A phenylalanine on a surface helix is the landmark of this site on pyridoxine/pyridoxamine 5'-phosphate oxidase from the FCB group. It belongs to a hydrophobic patch bordered by acidic and polar side chains, and a 63-residue minibinder was designed to lie across it. No binding experiment was done, so every structure and outcome described here is a computed prediction.

The target sequence was: MDLKNTRINYTKNEINYNDIYDNPFEFFVEWINEAFLNNCLEPNSFVLSTIEDNIPTSRVVLLKNIDHDGFVFYTNYDSSKSKHILINNNVSLNFFWPELEKQVRVIGAAYKINDNVSDEYFASRPKESQLGAILSEQSKKIDFNYDFNSKLIMLQEKYKNKDIKRPLNWGGFKVIPTKIEFWQGRPSRLHDRLLYKFKEGKWDKSRLSP

The starting binder was: RRRRRRQIINLRKQLALIRQRFQKFVKDNKKNGGGDSESAREKKEIFMILFRYILERLREALQ

Co-folded model of the target and the binder:
Amino acid sequence: MDLKNTRINYTKNEINYNDIYDNPFEFFVEWINEAFLNNCLEPNSFVLSTIEDNIPTSRVVLLKNIDHDGFVFYTNYDSSKSKHILINNNVSLNFFWPELEKQVRVIGAAYKINDNVSDEYFASRPKESQLGAILSEQSKKIDFNYDFNSKLIMLQEKYKNKDIKRPLNWGGFKVIPTKIEFWQGRPSRLHDRLLYKFKEGKWDKSRLSP
Amino acid sequence: RRRRRRQIINLRKQLALIRQRFQKFVKDNKKNGGGDSESAREKKEIFMILFRYILERLREALQ
């Protein structure tokens, strides 16, 4: 493959600047629905960026809830991303739907959610997922020969006829955005960019230059 | 109020679209013999999240 000669001309759609949502969460819901309708790959996945000693780090995370003011995901609180957030809770999220030539970029702050909300979500998970949460210690070094399957089988037998309580080191974060940008690919690199900024209880809208 | 009515219209439109996509998902899952339980479960979960979000916003807007 010759990377310098590979180009994509974005021709799929456009943002209608004459009919713009006041609430960016409604606009986000429109775009993620469109991604599901068009069978985009993992429409609810996003790249989460966190800060470690002024250095950006990132990984893919799955959106598990959205409410009136935030985006929710669940993770191990002992993970690297969680430790980063607990020191500096400024984060960014990037949803990318290449099939639609669309991106949503979120800048905001992450907060732990209430334990009772995390308990309810954990209890709703299949038992195998619950056991996986108990078994895993994210970002710890393990032997290359570590046998997760054997340990999972032991846990499956241990909890065969028991309800599994949420581990204290597993739960949710809610990202409360201060900026949300909607990006739509357009021909000749003249892309549509609509930025929402949260100020004084309101979302201000502006169009950005490509 | 005009903004509230526009919000309700948009929320109802989005509700209809997600319902349509969910019905298609159910049909496609039947054709594939019940589907992959992990993948099918994840898609069902996000549909329920979007349904709940839209319905809560509609409830608030109609008060």

That phenylalanine, F36, shared its helix with target F25, E26, V29, E30, I32, N33 and L37. Binder helix 1 ran from R3, paired with target D22, to R21, which rested against F36 and L37. Helix 2 laid I46, L50, Y53 and I54 over the hydrophobic patch and set I49 against a neighbouring target strand at K64 and N65. Each variant was built from, and compared with, the best design so far, called the parent.

R3E + R52K + Y53Q ranked lower than the starting design and could not be placed reliably on the target. In the parent, R3 formed a salt bridge with target D22, Y53 covered target F25, V29, I66 and D67, and R52 had no lasting partner. Facing an aspartate with glutamate and removing an aromatic ring were both plausible costs, but they could not be separated.

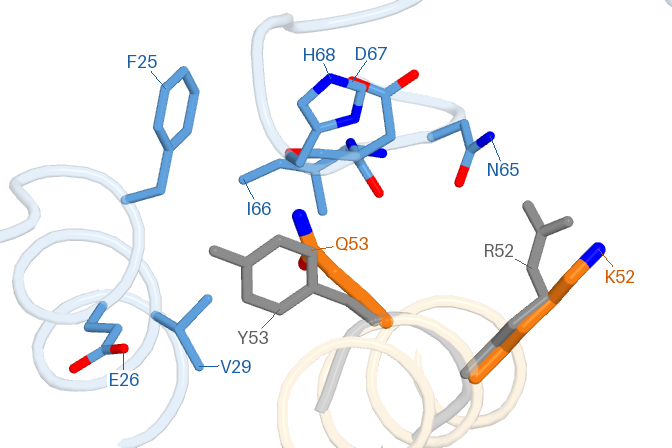
Y53Q and R52K are overlaid on the parent's pose near target F25, V29, N65 and I66, with old side chains gray, new ones orange and target residues blue. Dashes in these pictures mark polar contacts in a single prediction; the description keeps to bonds found in a majority of the models.

R52V + R57F was also a poorer predicted binder, again with an uncertain pose. Both replacements were in helix 2, where R57 had leaned on target H68. Losing two positive charges near acidic target D67 may have mattered, although no new contacts could be trusted to explain the result.

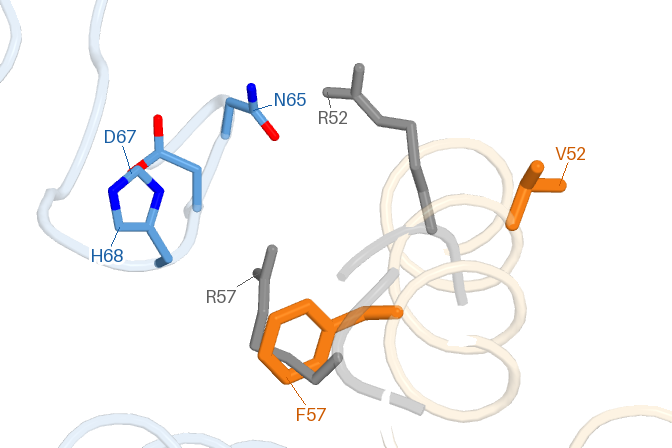
R57F and R52V are overlaid on the parent's pose beside target N65, D67 and H68.

R52A + Y53M was predicted to be deleterious, and its position on the target was likewise unresolved. Methionine is hydrophobic but lacks the flat face that Y53 had presented to target F25, V29 and I66. That suggested a need for a ring, though all three variants so far had also removed R52.

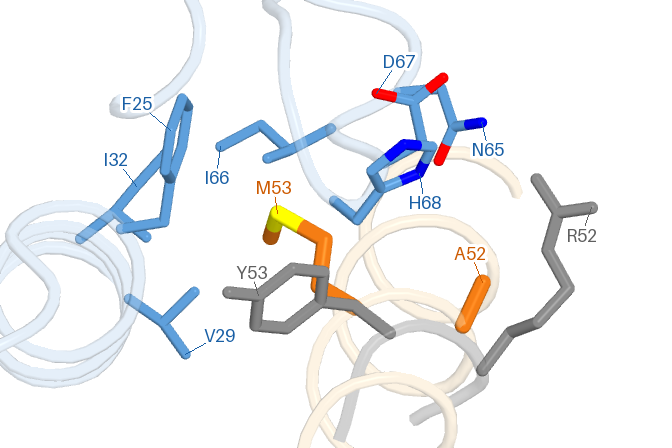
Y53M and R52A are shown near target F25, V29, N65 and I66.

Q7R ranked higher. In helix 1, Q7 had lain against target E26 and hydrogen-bonded to it; arginine kept the close contact and formed a salt bridge. Because this was a lone replacement, the gain belonged to position 7, most likely through charge complementarity. This variant became the parent.

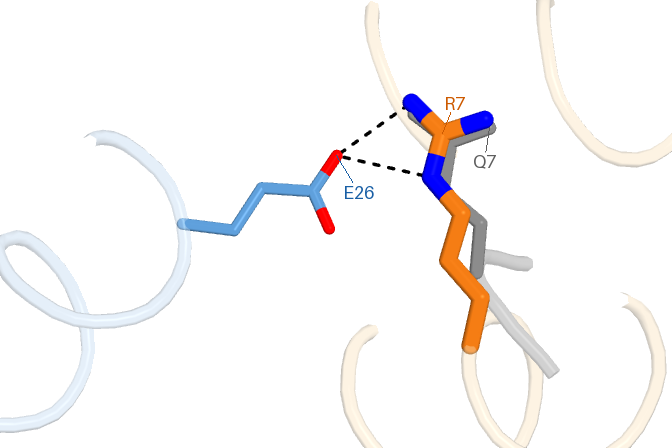
Q7R is shown with target E26.

With Q14E + E42L, predicted binding was much weaker and no dependable pose emerged. Q14 had touched target E30 and hydrogen-bonded to N33, while binder E42 had made a salt bridge with target K64. The variant put a negative charge beside E30 and removed one beside K64, and either could have hurt.

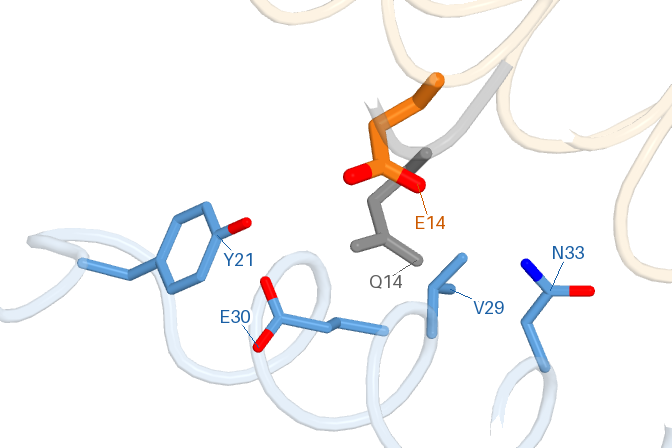
Q14E is shown among target Y21, V29, E30 and N33.

N10K + Q14N + R57S was superior by the score. K10 preserved the contact N10 had made with target Y21 and added a salt bridge to D19. The shorter N14 gave up the hydrogen bond to N33 but lay against V29 and E30. Position 57, which had only grazed target E26 and H68, now grazed E26 alone. Elsewhere, R52 gained a hydrogen bond to target N65. The new charge pair was an appealing explanation, though unproven, and all three replacements were carried forward.

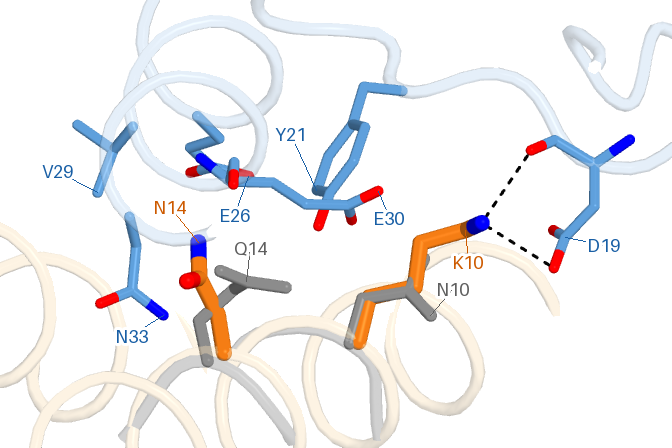
Q14N and N10K are shown with target D19, Y21, V29, E30 and N33.

I49W was inferior by the score. Isoleucine had contacted target N65, whereas tryptophan spread from L63 to I66 and hydrogen-bonded to the K64 backbone. Meanwhile, binder N14, Q20 and L50 lost their contacts with target V29, L37 and I32, respectively. The bulky indole may have won its local contacts by unsettling the fit elsewhere, a reason to inspect the whole interface after any replacement.

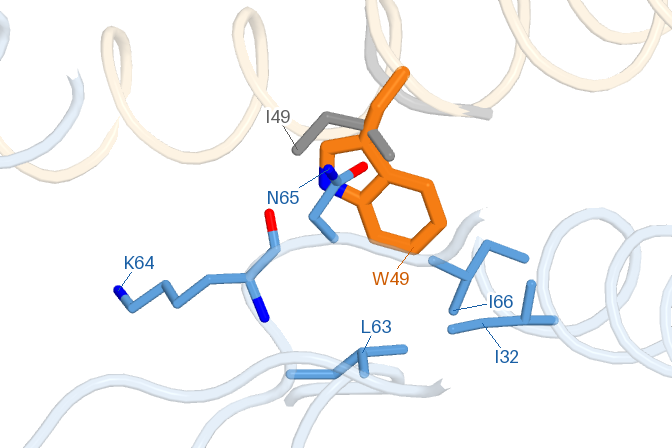
I49W is shown beside target I32 and the stretch from L63 to I66.

R6Y + I49F was predicted to be neutral. R6 had formed a salt bridge with target D19, which tyrosine merely brushed. F49 reached the same L63 to I66 stretch as tryptophan had, without the accompanying losses. The smaller ring seemed easier to accommodate, although a gain there might have masked a cost at position 6. The parent was retained.

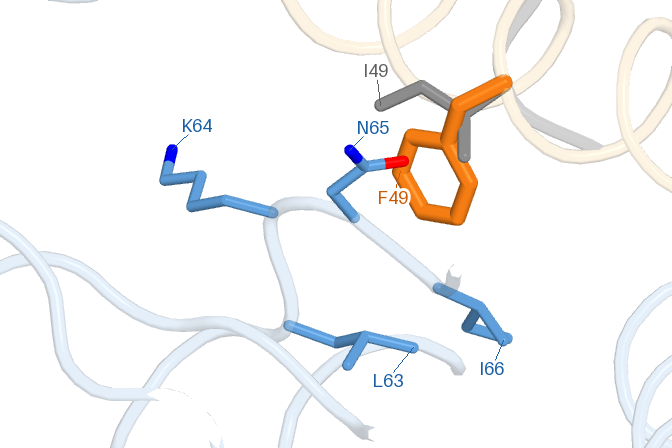
I49F is shown against target L63, K64, N65 and I66.

R41D + S57D ranked far lower, with no trustworthy placement of the binder. At opposite ends of helix 2, R41 had rested on target P126 and S57 had sat near E26. Aspartate could hardly match the reach of arginine, and at position 57 it risked repulsion from E26. It is also a poor helix former, so several explanations remained open.

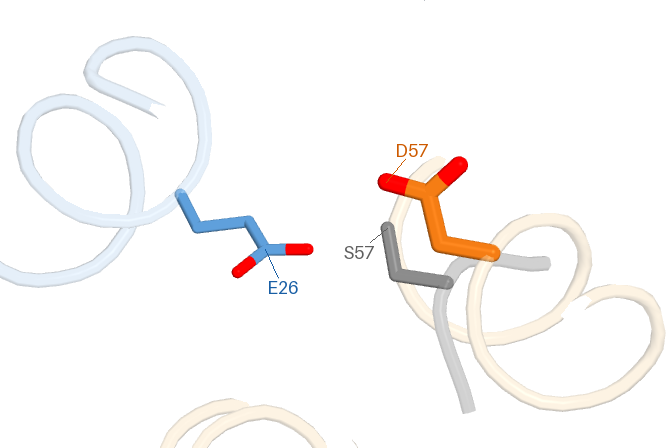
S57D is shown near target E26.

I49V + I54L was a better predicted binder. V49 still met target N65, and L54 still met V29. Elsewhere, L17 picked up target L37 and I46 regained N44, while K10, N14 and Q20 each lost some packing. These conservative replacements perhaps let the helices settle more comfortably, but the contacts offered no clear explanation. Both passed into the new parent.

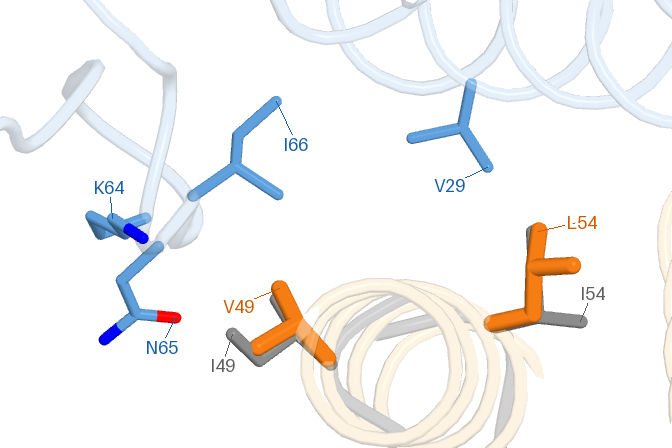
I49V and I54L are shown with target V29, K64, N65 and I66.

For L11F + I46L, predicted binding fell sharply. L11 had lain against target E26, but phenylalanine found no stable partner. L46 kept the contacts isoleucine had made with target F36 and N44. However, binder E45 lost its hydrogen bond and packing with target Y121, and L50 came away from F36. New hydrogen bonds from N14 to the target backbone evidently did not compensate, and neither replacement could be singled out.

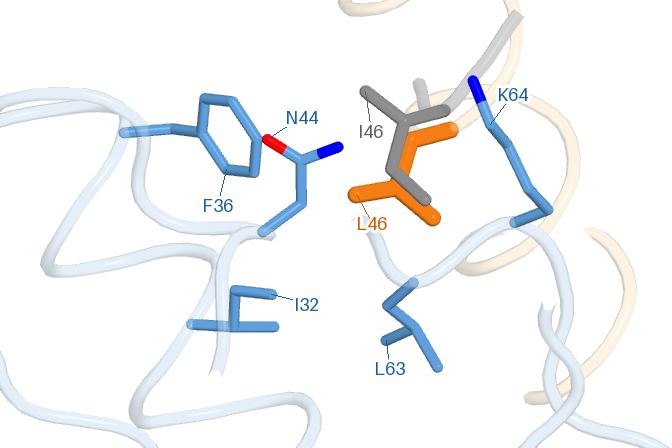
I46L is shown among target I32, F36, N44, L63 and K64.

L17S + I18V left the ranking essentially unchanged. Serine exchanged the hydrophobic contact of L17 with target L37 for a hydrogen bond to N33, and V18 touched N33 as isoleucine had. The salt bridge from R3 to target D22 also disappeared. This part of helix 1 seemed to accept smaller side chains, but the pair was not kept.

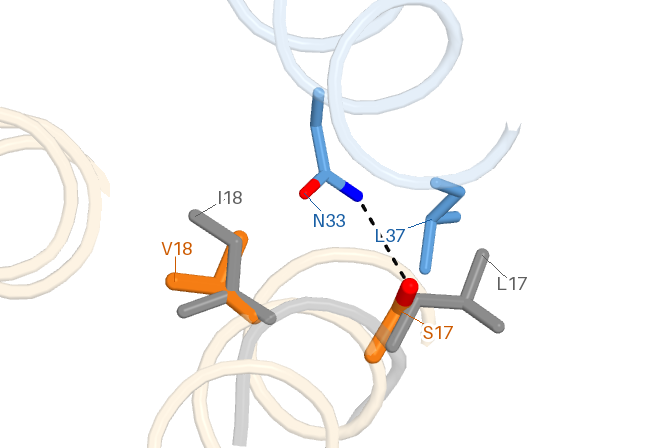
L17S and I18V are shown beside target N33 and L37.

I18E + E42N ranked about level with the parent, which stayed in place. E18 hydrogen-bonded to target N33, where I18 had simply packed, and N42 remained as loosely associated with target L62 and K64 as the glutamate had been. The amide of N33 apparently suited either kind of neighbour, and a charge at binder position 42 seemed dispensable.

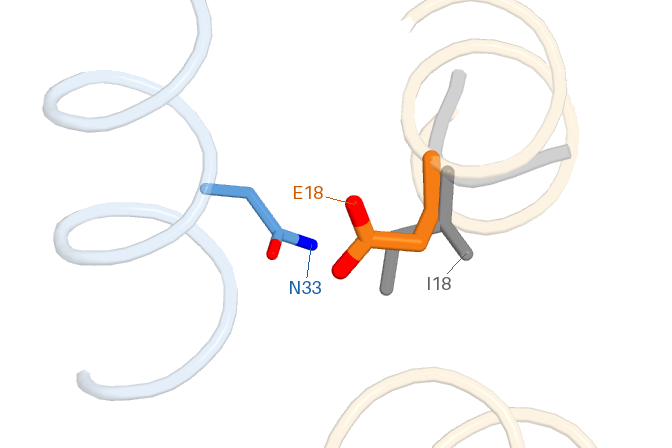
I18E is shown with target N33.

R6Y + L50A was a much poorer predicted binder. R6 had only skimmed target N18 and D19 in this parent, and tyrosine made no persistent contact. L50 had nestled among target V29, I32 and F36, whereas alanine scarcely reached V29. Since R6Y had appeared earlier in a neutral variant, a gap in the hydrophobic centre was the likelier cause, although L50A was not tested alone.

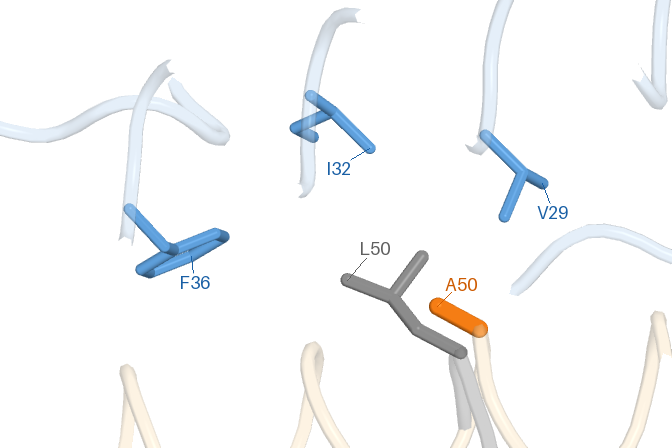
L50A is shown facing target V29, I32 and F36.

L11K + F47M + E56Y was predicted to be strongly deleterious and yielded no convincing pose. In the parent, L11 contacted target E26, F47 met F36, and E56 lay at the fringe near H68. Lysine might have been expected to suit E26, but any such benefit was perhaps outweighed by losing the leucine's packing or the aromatic contact with F36.

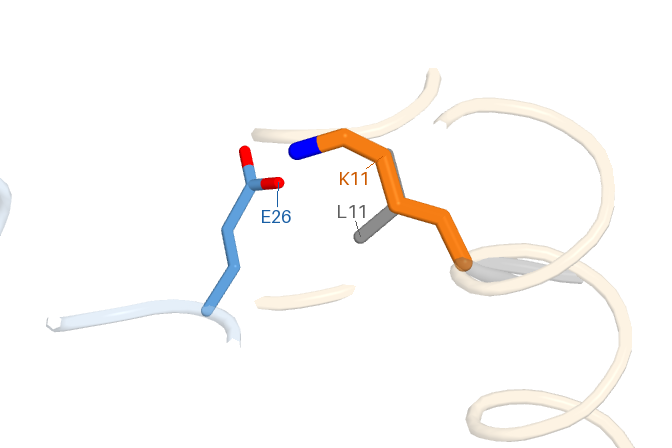
L11K is overlaid on the parent's pose next to target E26.

R21L + Y53F was predicted to be beneficial. R21 had touched target L37 and hydrogen-bonded to N39; leucine gave up that bond and covered both F36 and L37, a natural match for those nonpolar side chains. F53 kept all the tyrosine's contacts, with target F25, E26, V29, I66, D67 and H68, suggesting that the hydroxyl was unnecessary. S57 also gained a hydrogen bond to H68. The pair was adopted, with the credit undivided.

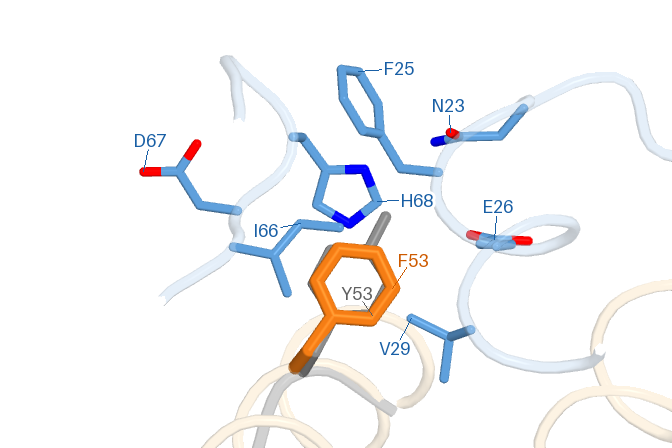
Y53F is shown among target F25, E26, V29, I66, D67 and H68.

L17M + E42L ranked far lower, and the binder shifted on the target. M17 contacted target N33 in place of L37. Binder E42 had been close to the like-charged target E42, while leucine only grazed K64. K10 lost its hydrogen bond to the target D19 backbone, and N14 lost its bond to Y21. E42L had now appeared in two large declines, whereas E42N was tolerated, hinting that this position preferred a polar side chain.

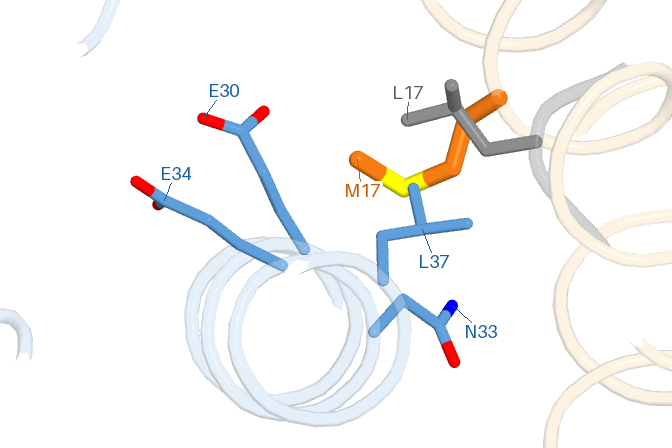
L17M is shown near target E30, N33, E34 and L37.

The best design overall carried Q7R + N10K + Q14N + R21L + I49V + Y53F + I54L + R57S. It ranked far higher than the start, and its interface was predicted with confidence.

Its sequence was: RRRRRRRIIKLRKNLALIRQLFQKFVKDNKKNGGGDSESAREKKEIFMVLFRFLLESLREALQ

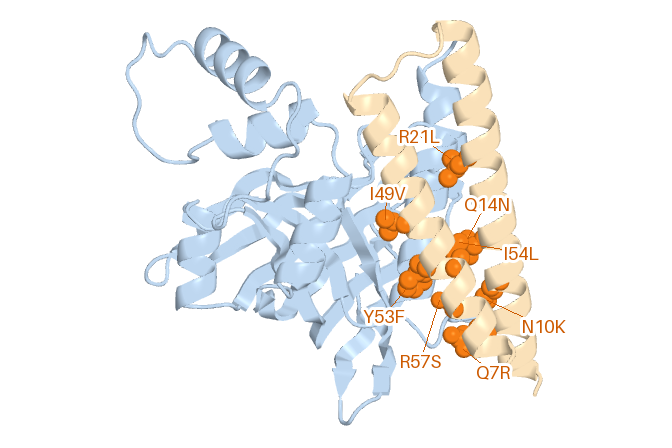
The final complex is shown with the target pale blue, the binder pale orange and the side chains that differ from the start as orange spheres.

Taken together, the predictions favored a hydrophobic centre with complementary charges at its edge. Binder L21, I46, F47 and L50 surrounded target F36, with L50 also reaching V29 and I32, and L54 covering V29. Position 53 appeared to need an aromatic ring over target F25 and I66, while a compact valine sufficed at 49. Along helix 1, the favored arrangement set R3, R7 and K10 against target D22, E26 and D19, with the clearest evidence for R7. Leucine at 11 and a neutral amide at 14 completed that face, and E45 held a hydrogen bond to target Y121. Positions 17 and 18 tolerated some variation.

The predictions disfavored tryptophan at 49. With less certainty, because the replacements came in groups, they also argued against shrinking L50, replacing L11, removing the ring at 47 or 53, placing leucine at 42, and introducing acidic side chains at 3, 14, 41 or 57.